The target, a bacterial RidA family protein, has this sequence: MATAAHREEIWVPGMPRPISHFVHVVRAGRLVFVSGCVASDDQGRTVGGGDIVAQTRQAHENIKRCLAAAGATFADVCKVTVYLKNVADREKVNTVRQEYFGASRPASTLIEISQFVRPDLLIEIEAIAVLPERRGGGTRGRKRPRPASRKPRRR

The starting design, a 65-residue minibinder, has this one: GKKRLVVHFDTSEDAYEFAQKFAQLKKKNPNVTEKDVEDLLEKLGVKYKIYKESFGARNIVVIEL

This is the structural model for those sequences.
């Protein structure tokens, strides 16, 4: 179904440029794929130093922004994958997760890895969300939306 | 209410530049208007199109006013 595969590559305001060939968020109809979020600030610097709790909070703040850019919240998240430098941090990570997810419970994988792209990172989290039909942008068989406002500029 | 705009760009570079400038604008003024967004886009001098809702496209920035 061609229109059900409305695939959008979404850049999140204020987030750092992806270091590789990827985008912050991909939305395909009701599916939302959030690229792995780490404890980066808006300048791409690691927040929290060696503090796993601080890094986990920053990673979740970044996920929150990515979800919002696609019209989603943590309540819409179906699956998370958590990559840790040290699996012994699991309980501290779970405590922060509860702050963001509240009563919602995602499907979850949590594993230890050998290294991240930057050596001061302690955690990376990717997420998949599903939007309710009432909030989804794409519909099957629908044509492209018309522009709401057009002011093309030349250079 | 809130207004959701989907802004399309020809290149990822333009999308990223707008995303950064809009974030800066929003920090200074949380009550950014659609006119403020249009003024920013005109100042950047990039090609863009604004839509009310999403469809399959690359190099988009979604904003909520």
């Amino acid at each position: 179904m061609a229109t059900a595969a409305h695939r959008e590559e979404i850049w999140v305001p204020g987030m750092p440029r992806p270091i590789s060939h990827f985008v912050h968020v991909v939305r395909a109809g009701r599916l939302v794929f959030v690229s792995g979020c780490v404890a980066s600030d808006d300048q791409g610097r690691t927040v929290g130093g060696g503090d796993i709790v601080a890094q986990t909070r920053q990673a979740h703040e970044n996920i929150k922004r990515c979800l919002a850019a696609a019209g989603a919240t943590f309540a819409d998240v179906c699956k998370v994958t958590v990559y840790l430098k040290n699996v012994a941090d699991r309980e501290k990570v779970n405590t922060v997760r509860q702050e963001y997810f509240g009563a919602s419970r995602p499907a979850s994988t949590l594993i230890e890895i050998s290294q991240f792209v930057r050596p001061d990172l302690l955690i990376e989290i990717e997420a998949i969300a599903v939007l309710p039909e009432r909030r989804g942008g794409g519909t099957r068989g629908r044509k492209r939306p018309r522009p709401a406002s057009r002011k093309p500029r030349r250079r | 209410g809130k207004k959701r705009l989907v802004v399309h760009f020809d290149t990822s570079e333009d999308a990223y530049e707008f995303a950064q400038k809009f974030a800066q604008l929003k920090k200074k003024n949380p009550n950014v208007t659609e006119k403020d967004v249009e003024d920013l886009l005109e100042k950047l001098g990039v090609k863009y199109k604004i839509y009310k809702e999403s469809f399959g496209a690359r190099n988009i920035v979604v904003i909520e006013l």

The site centers on a target strand, R7 to W11, and the following loop, V12 to R17. The binder pairs its third strand with that target strand and lays its first helix against W11 and the loop. It also touches the target's arginine-rich tail.

All structures and binding effects described here are computed predictions, with no laboratory measurement behind them. Each mutant is made from, and compared with, the current lead, the best design so far.

## Mutant 1: F55→L

Binder loop residue F55 rests against target R144 and P145, and its backbone hydrogen-bonds to target E8. If we introduce F55→L, should we expect an improvement?

No, expect no meaningful change. The smaller leucine cannot be placed reliably, so contacts offer no explanation. The starting design remains the lead.

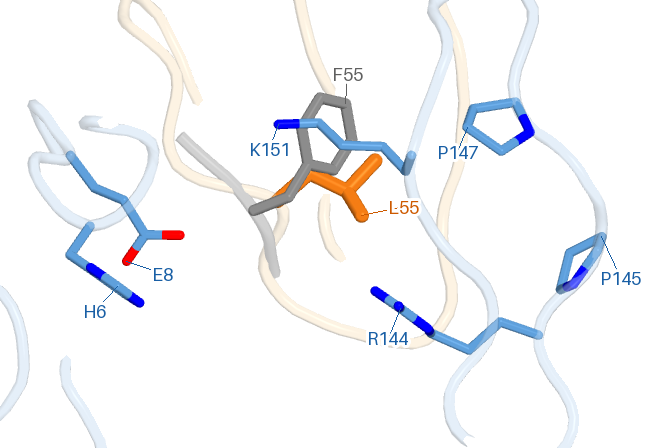
F55→L is shown with the old side chain gray, the new one orange and target residues, including E8, R144 and P145, blue. Each close-up shows one of several predicted models, with close polar atoms joined by dashes; the text counts only contacts that most of the models share.

## Mutant 2: I60→L

In the binder's third strand, I60 touches target E8 and I10 and forms backbone hydrogen bonds with E9 and W11. Is binding better after I60→L, or not?

Predicted binding is about the same, and the swap is set aside. Leucine loses the I10 contact but keeps the strand pairing, which may be what matters more.

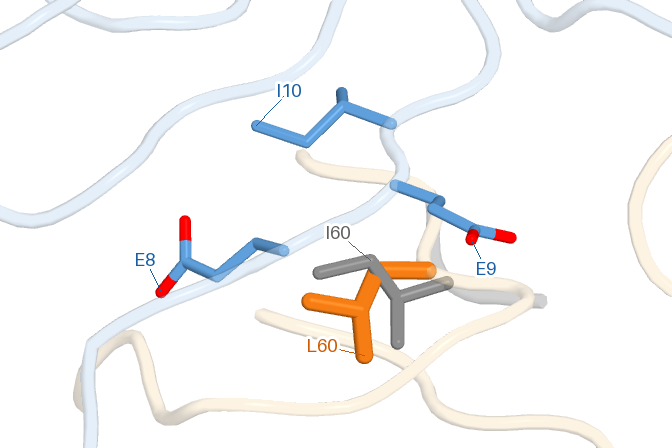
I60→L is shown beside target E8, E9 and I10.

## Mutant 3: A19→I

A19, in the binder's first helix, shares a backbone hydrogen bond with target G14. What's the verdict on A19→I?

Unfavorable, with weaker binding predicted, so alanine stays. The mutant's pose is uncertain, but a bulky, branched side chain may fit poorly so near the target loop.

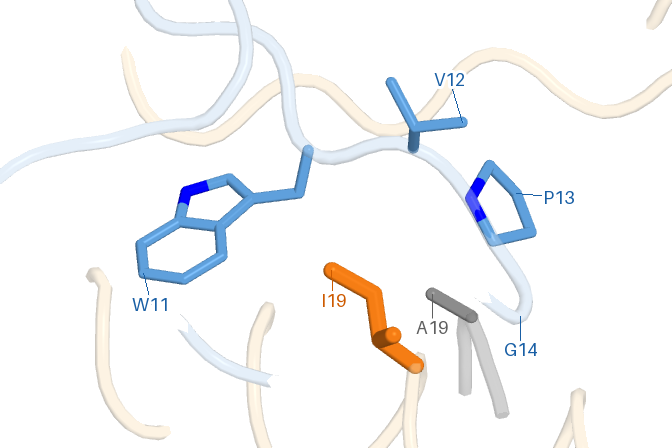
A19→I is shown with target W11, V12, P13 and G14.

## Mutant 4: K52→E and I60→L

Binder loop residue K52 touches target A148, while binder I60 lies against target E8 and I10. Which direction does binding move with K52→E and I60→L together?

Upward, in the prediction, and this mutant becomes the current lead. L60 keeps the strand contacts, E52 has no steady partner, and binder A19 and Q20 lose their contacts with target G14. Since I60→L alone changes little, K52→E seems responsible, by itself or in combination. A negative charge plausibly suits the positive tail.

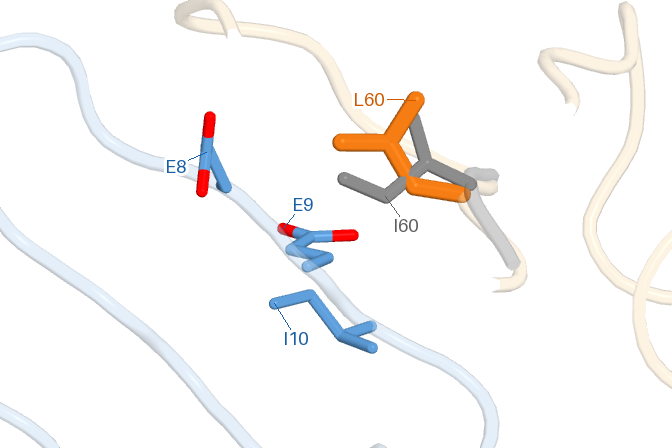
I60→L, one swap of the pair, is shown with target E8, E9 and I10.

## Mutant 5: Y16→R and E34→A

Y16, in the binder's first helix, lies against target W11, P16 and R17 and hydrogen-bonds to the R17 backbone. E34, in its second helix, forms a salt bridge with target R150. Should we expect Y16→R with E34→A to improve the binder?

No, expect a steep decline, and neither swap is kept. No dependable pose emerges. Losing the ring, losing the salt bridge or becoming more positive near the target's arginines could each contribute.

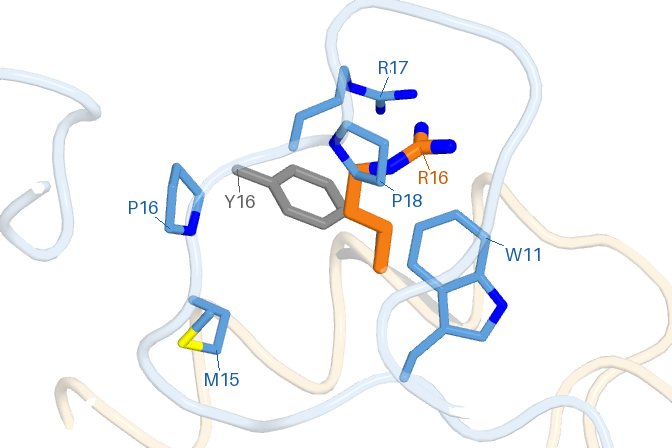
Y16→R is overlaid on the earlier design's pose, near target W11, P16 and R17.

## Mutant 6: R58→K and L60→I

Binder loop residue R58 forms a salt bridge with target E9 but sits near the like charge of target R7. Binder L60 touches target E8 and I10. Is binding better after R58→K and L60→I?

It is predicted to be essentially unchanged, so the lead stands. K58 still touches E9 but loses both the salt bridge and the close approach to R7, which may offset each other. I60 reproduces leucine's contacts.

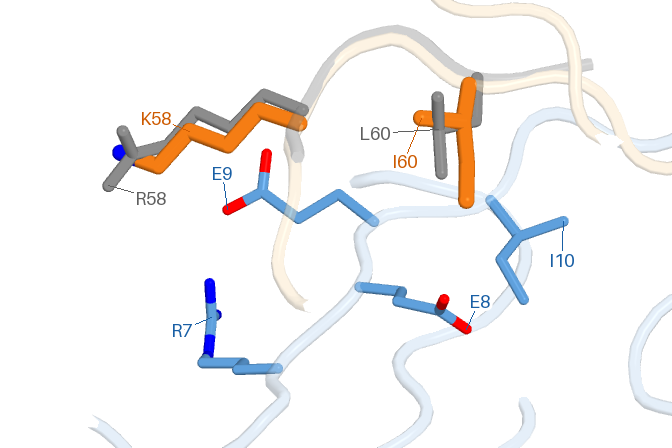
R58→K and L60→I are shown along target R7, E8, E9 and I10.

## Mutant 7: Q20→A and A57→I

The binder's helical Q20 hydrogen-bonds to the backbone of target D42, and its loop residue A57 pairs backbone to backbone with target E9. What's the verdict on Q20→A with A57→I?

Much weaker binding is predicted, and both are dropped. The pose is unresolved. Alanine cannot make glutamine's side-chain bond, and isoleucine may crowd the loop, but their effects cannot be separated.

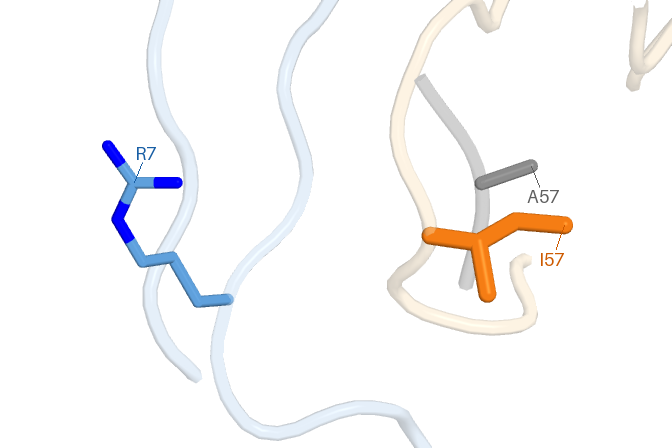
A57→I is shown next to target R7.

## Mutant 8: L60→M

Binder L60 sits in the paired strand, its side chain against target E8 and I10. Which way does binding move with L60→M?

Sharply downward, by prediction, so leucine stays. There is no reliable pose to inspect. Methionine is also hydrophobic, but its longer, flexible chain may fit less well than compact leucine or isoleucine.

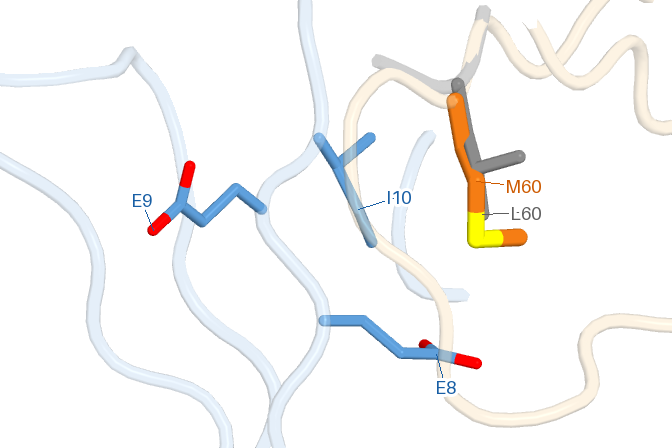
L60→M is shown with target E8, E9 and I10.

## Mutant 9: L60→P

The backbone of binder L60 hydrogen-bonds to target E9 and W11. If we introduce L60→P, should the binder improve?

No, expect a large decline, leaving the lead as it is. Although the pose is uncertain, chemistry suggests a reason: proline lacks the backbone amide hydrogen used in pairing and tends to distort strands.

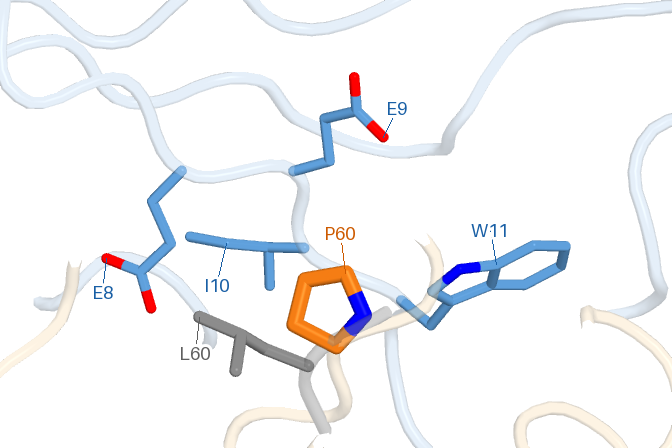
L60→P is shown beside target E8, E9, I10 and W11.

## Mutant 10: F55→Y and L60→V

In the current lead, F55 bonds through its backbone to target E8, and L60 touches target E8 and I10. Is binding better after F55→Y and L60→V, or not?

It's predicted to be worse, and neither swap is kept. The binder shifts, Y55 only grazes target H6 and E8, and binder Q20 regains target G14. V60 keeps the backbone bonds but loses its side-chain packing. Valine may be too short, though the tyrosine could share the blame.

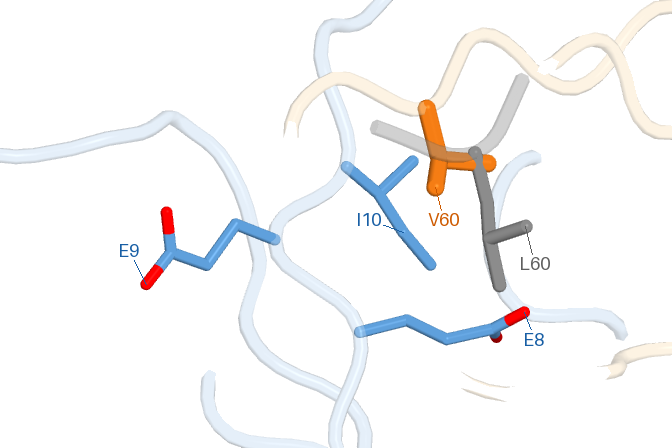
L60→V is shown with target E8, E9 and I10.

## Mutant 11: V61→K

V61, in the binder's third strand, rests on target P13. What's the verdict on V61→K?

Strongly unfavorable, with far weaker binding predicted, so valine stays. The mutant has no trustworthy pose. A charged lysine is probably a poor partner for the nonpolar proline ring.

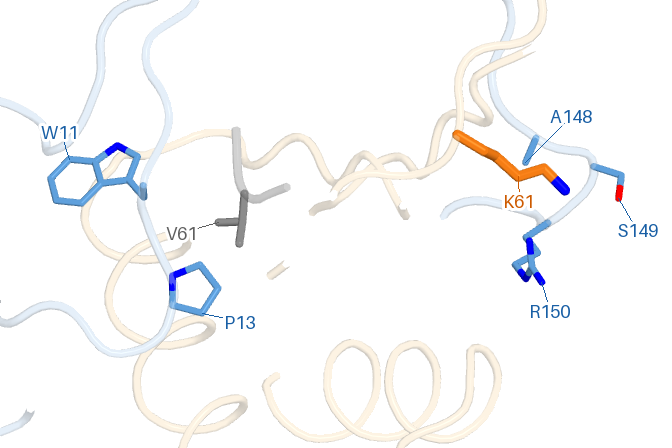
V61→K is overlaid on the earlier design's pose, near target W11, P13 and R150.

## Mutant 12: Y16→Q

Binder Y16 spreads its ring across target W11, P16 and R17. Which direction does binding move with Y16→Q?

Downward, the prediction says, and the lead stands. Glutamine's placement is uncertain. It can form hydrogen bonds but, like the earlier arginine, has no aromatic ring, which suggests the ring matters.

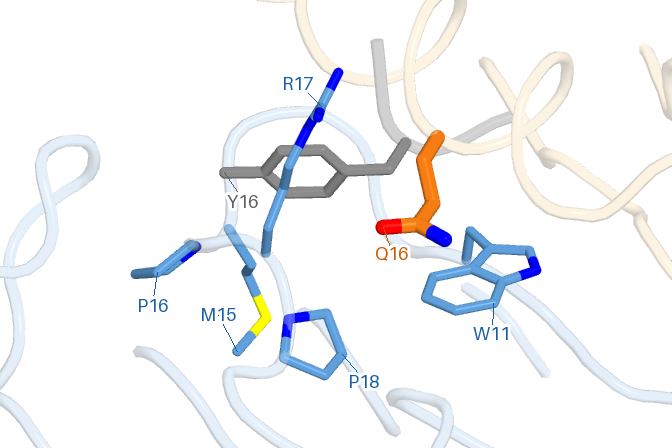
Y16→Q is shown with target W11, P16 and R17.

## Mutant 13: A23→F

A23, in the binder's first helix, touches target P13. If we introduce A23→F, should we expect an improvement?

Yes, a large one is expected, and this mutant becomes the current lead. F23 reaches target G14 and D42 as well as P13, and binder Q24 gains a hydrogen bond to D42. The ring probably fills space that alanine leaves empty.

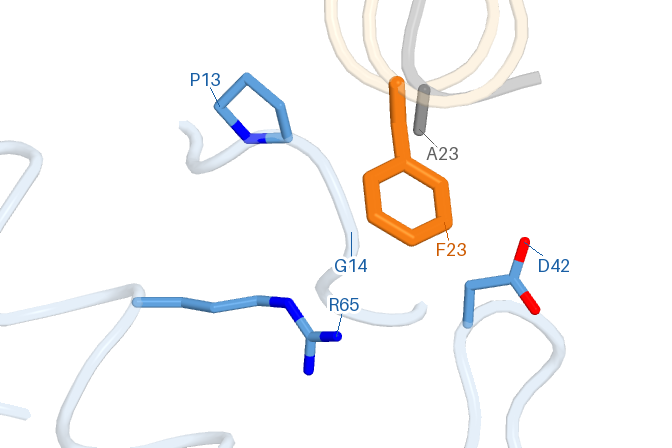
A23→F is shown among target P13, G14, D42 and R65.

## Mutant 14: E53→K

Binder loop residue E53 only brushes target G141 and R142. Is binding better after E53→K?

No real change is predicted, so glutamate stays. K53 lies against target R140, near the like charge of R142, and binder F23 picks up target R65. The tail may be flexible enough to accommodate either charge here.

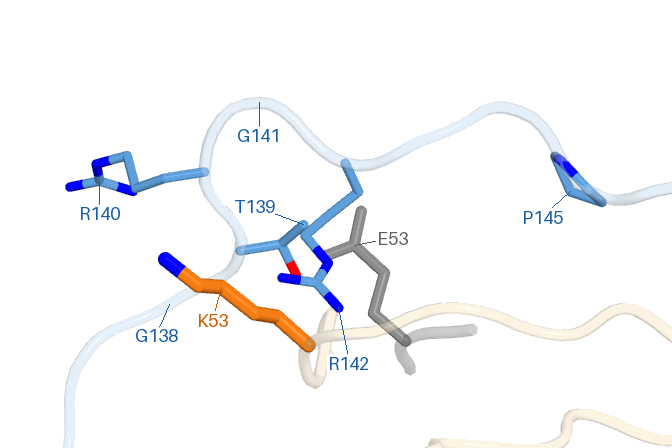
E53→K is shown beside target R140, G141 and R142.

## Mutant 15: Y48→I

Binder loop residue Y48 makes no consistent contact with the target. What's the verdict on Y48→I?

Far weaker binding is predicted, and the swap is dropped. The pose shifts and I48 skims target R144 and R146. Binder Y51 loses target P145, and binder F55 loses its bond to target E8. Direct contacts at position 48 do not explain this; tyrosine may support the binder's own shape.

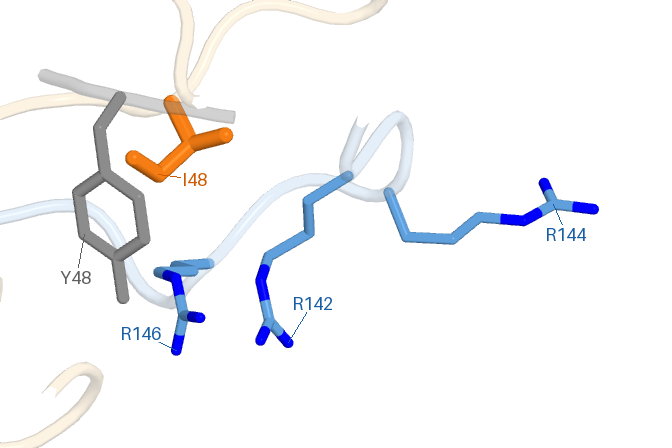
Y48→I is shown near target R142, R144 and R146, with the old binder overlaid on the new pose.

## Mutant 16: F23→L

Binder F23 covers target P13, G14 and D42. Which way does binding move with F23→L?

Steeply downward in the prediction, so phenylalanine stays. L23 keeps G14 and D42 but loses P13. Binder Q24 loses its bond to D42, while binder K27 gains a salt bridge there. Spanning this patch seems to take a broad ring, which neither leucine nor alanine offers.

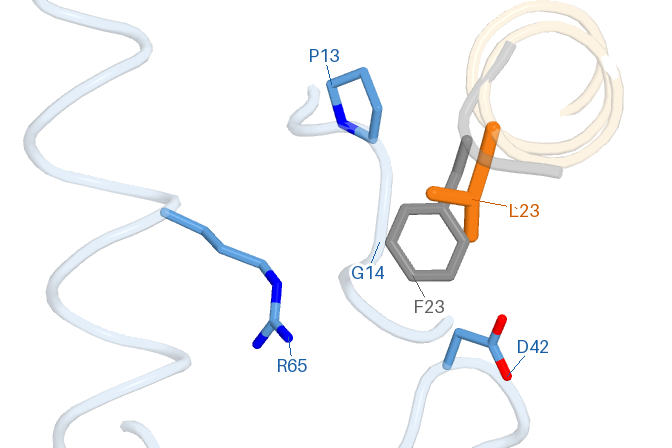
F23→L is shown among target P13, G14, D42 and R65.

## Mutant 17: Y16→F

Binder Y16 now touches target W11, P16, R17 and H24 and hydrogen-bonds to the R17 backbone. Should we expect Y16→F to improve the binder?

Yes, improvement is expected, and this mutant becomes the current lead. F16 keeps the packing and gives up the hydrogen bond. Perhaps that bond does not repay the cost of taking tyrosine's hydroxyl out of water.

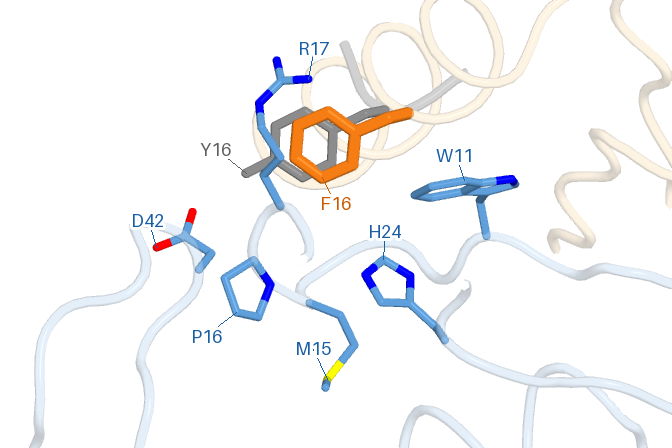
Y16→F is shown with target W11, P16, R17 and H24.

## Mutant 18: E53→K and I63→L

In the current lead, E53 forms a salt bridge with target K143, and third-strand I63 just reaches target P13. Is binding better after E53→K and I63→L, or not?

Predicted binding stays about level, and neither swap is kept. K53 loses the bridge and grazes target T139 and R142, while L63 remains at the fringe of P13. Both positions appear peripheral.

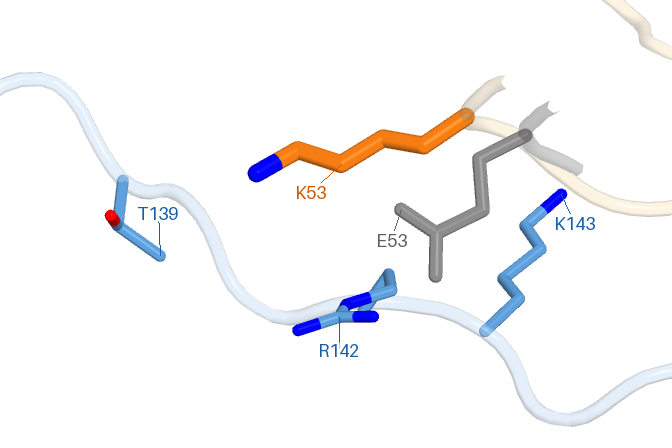
E53→K is shown beside target T139, R142 and K143.

## What this target wants

The best design carries Y16→F, A23→F, K52→E and I60→L. Its interface is confidently modelled, and it is predicted to bind far better than the start.

Its sequence is: GKKRLVVHFDTSEDAFEFAQKFFQLKKKNPNVTEKDVEDLLEKLGVKYKIYEESFGARNLVVIEL

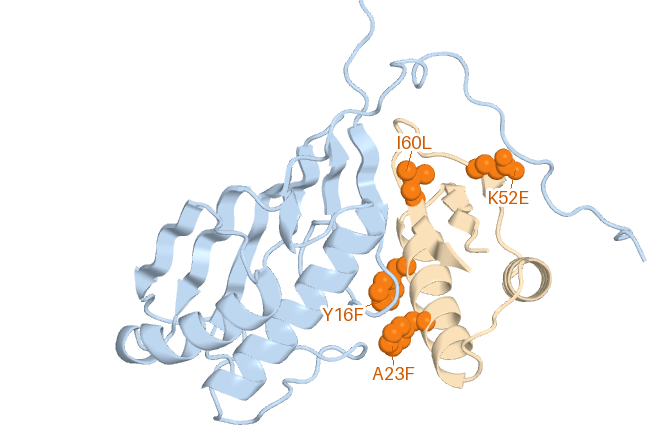
The final complex shows the target in pale blue and the binder in pale orange, with side chains changed from the start as orange spheres.

The predictions favor two aromatic rings on the binder's first helix: F16 against target W11, P16, R17 and H24, and F23 across target P13, G14, D42 and R65. Between them, binder position 19 does better with a small alanine than with isoleucine.

They also favor backbone pairing with target E9 and W11, with leucine or isoleucine at binder position 60 and a nonpolar valine at 61 against target P13. Near the tail, glutamate appears useful at binder position 52, which forms a salt bridge with target R146 in the final model, while position 53 tolerates either charge.

In the binder, the predictions argue against giving up the ring at 16 or 23, placing methionine or proline at 60, or putting lysine at 61. They also favor keeping Y48, a reminder that a residue can matter without steadily touching the target.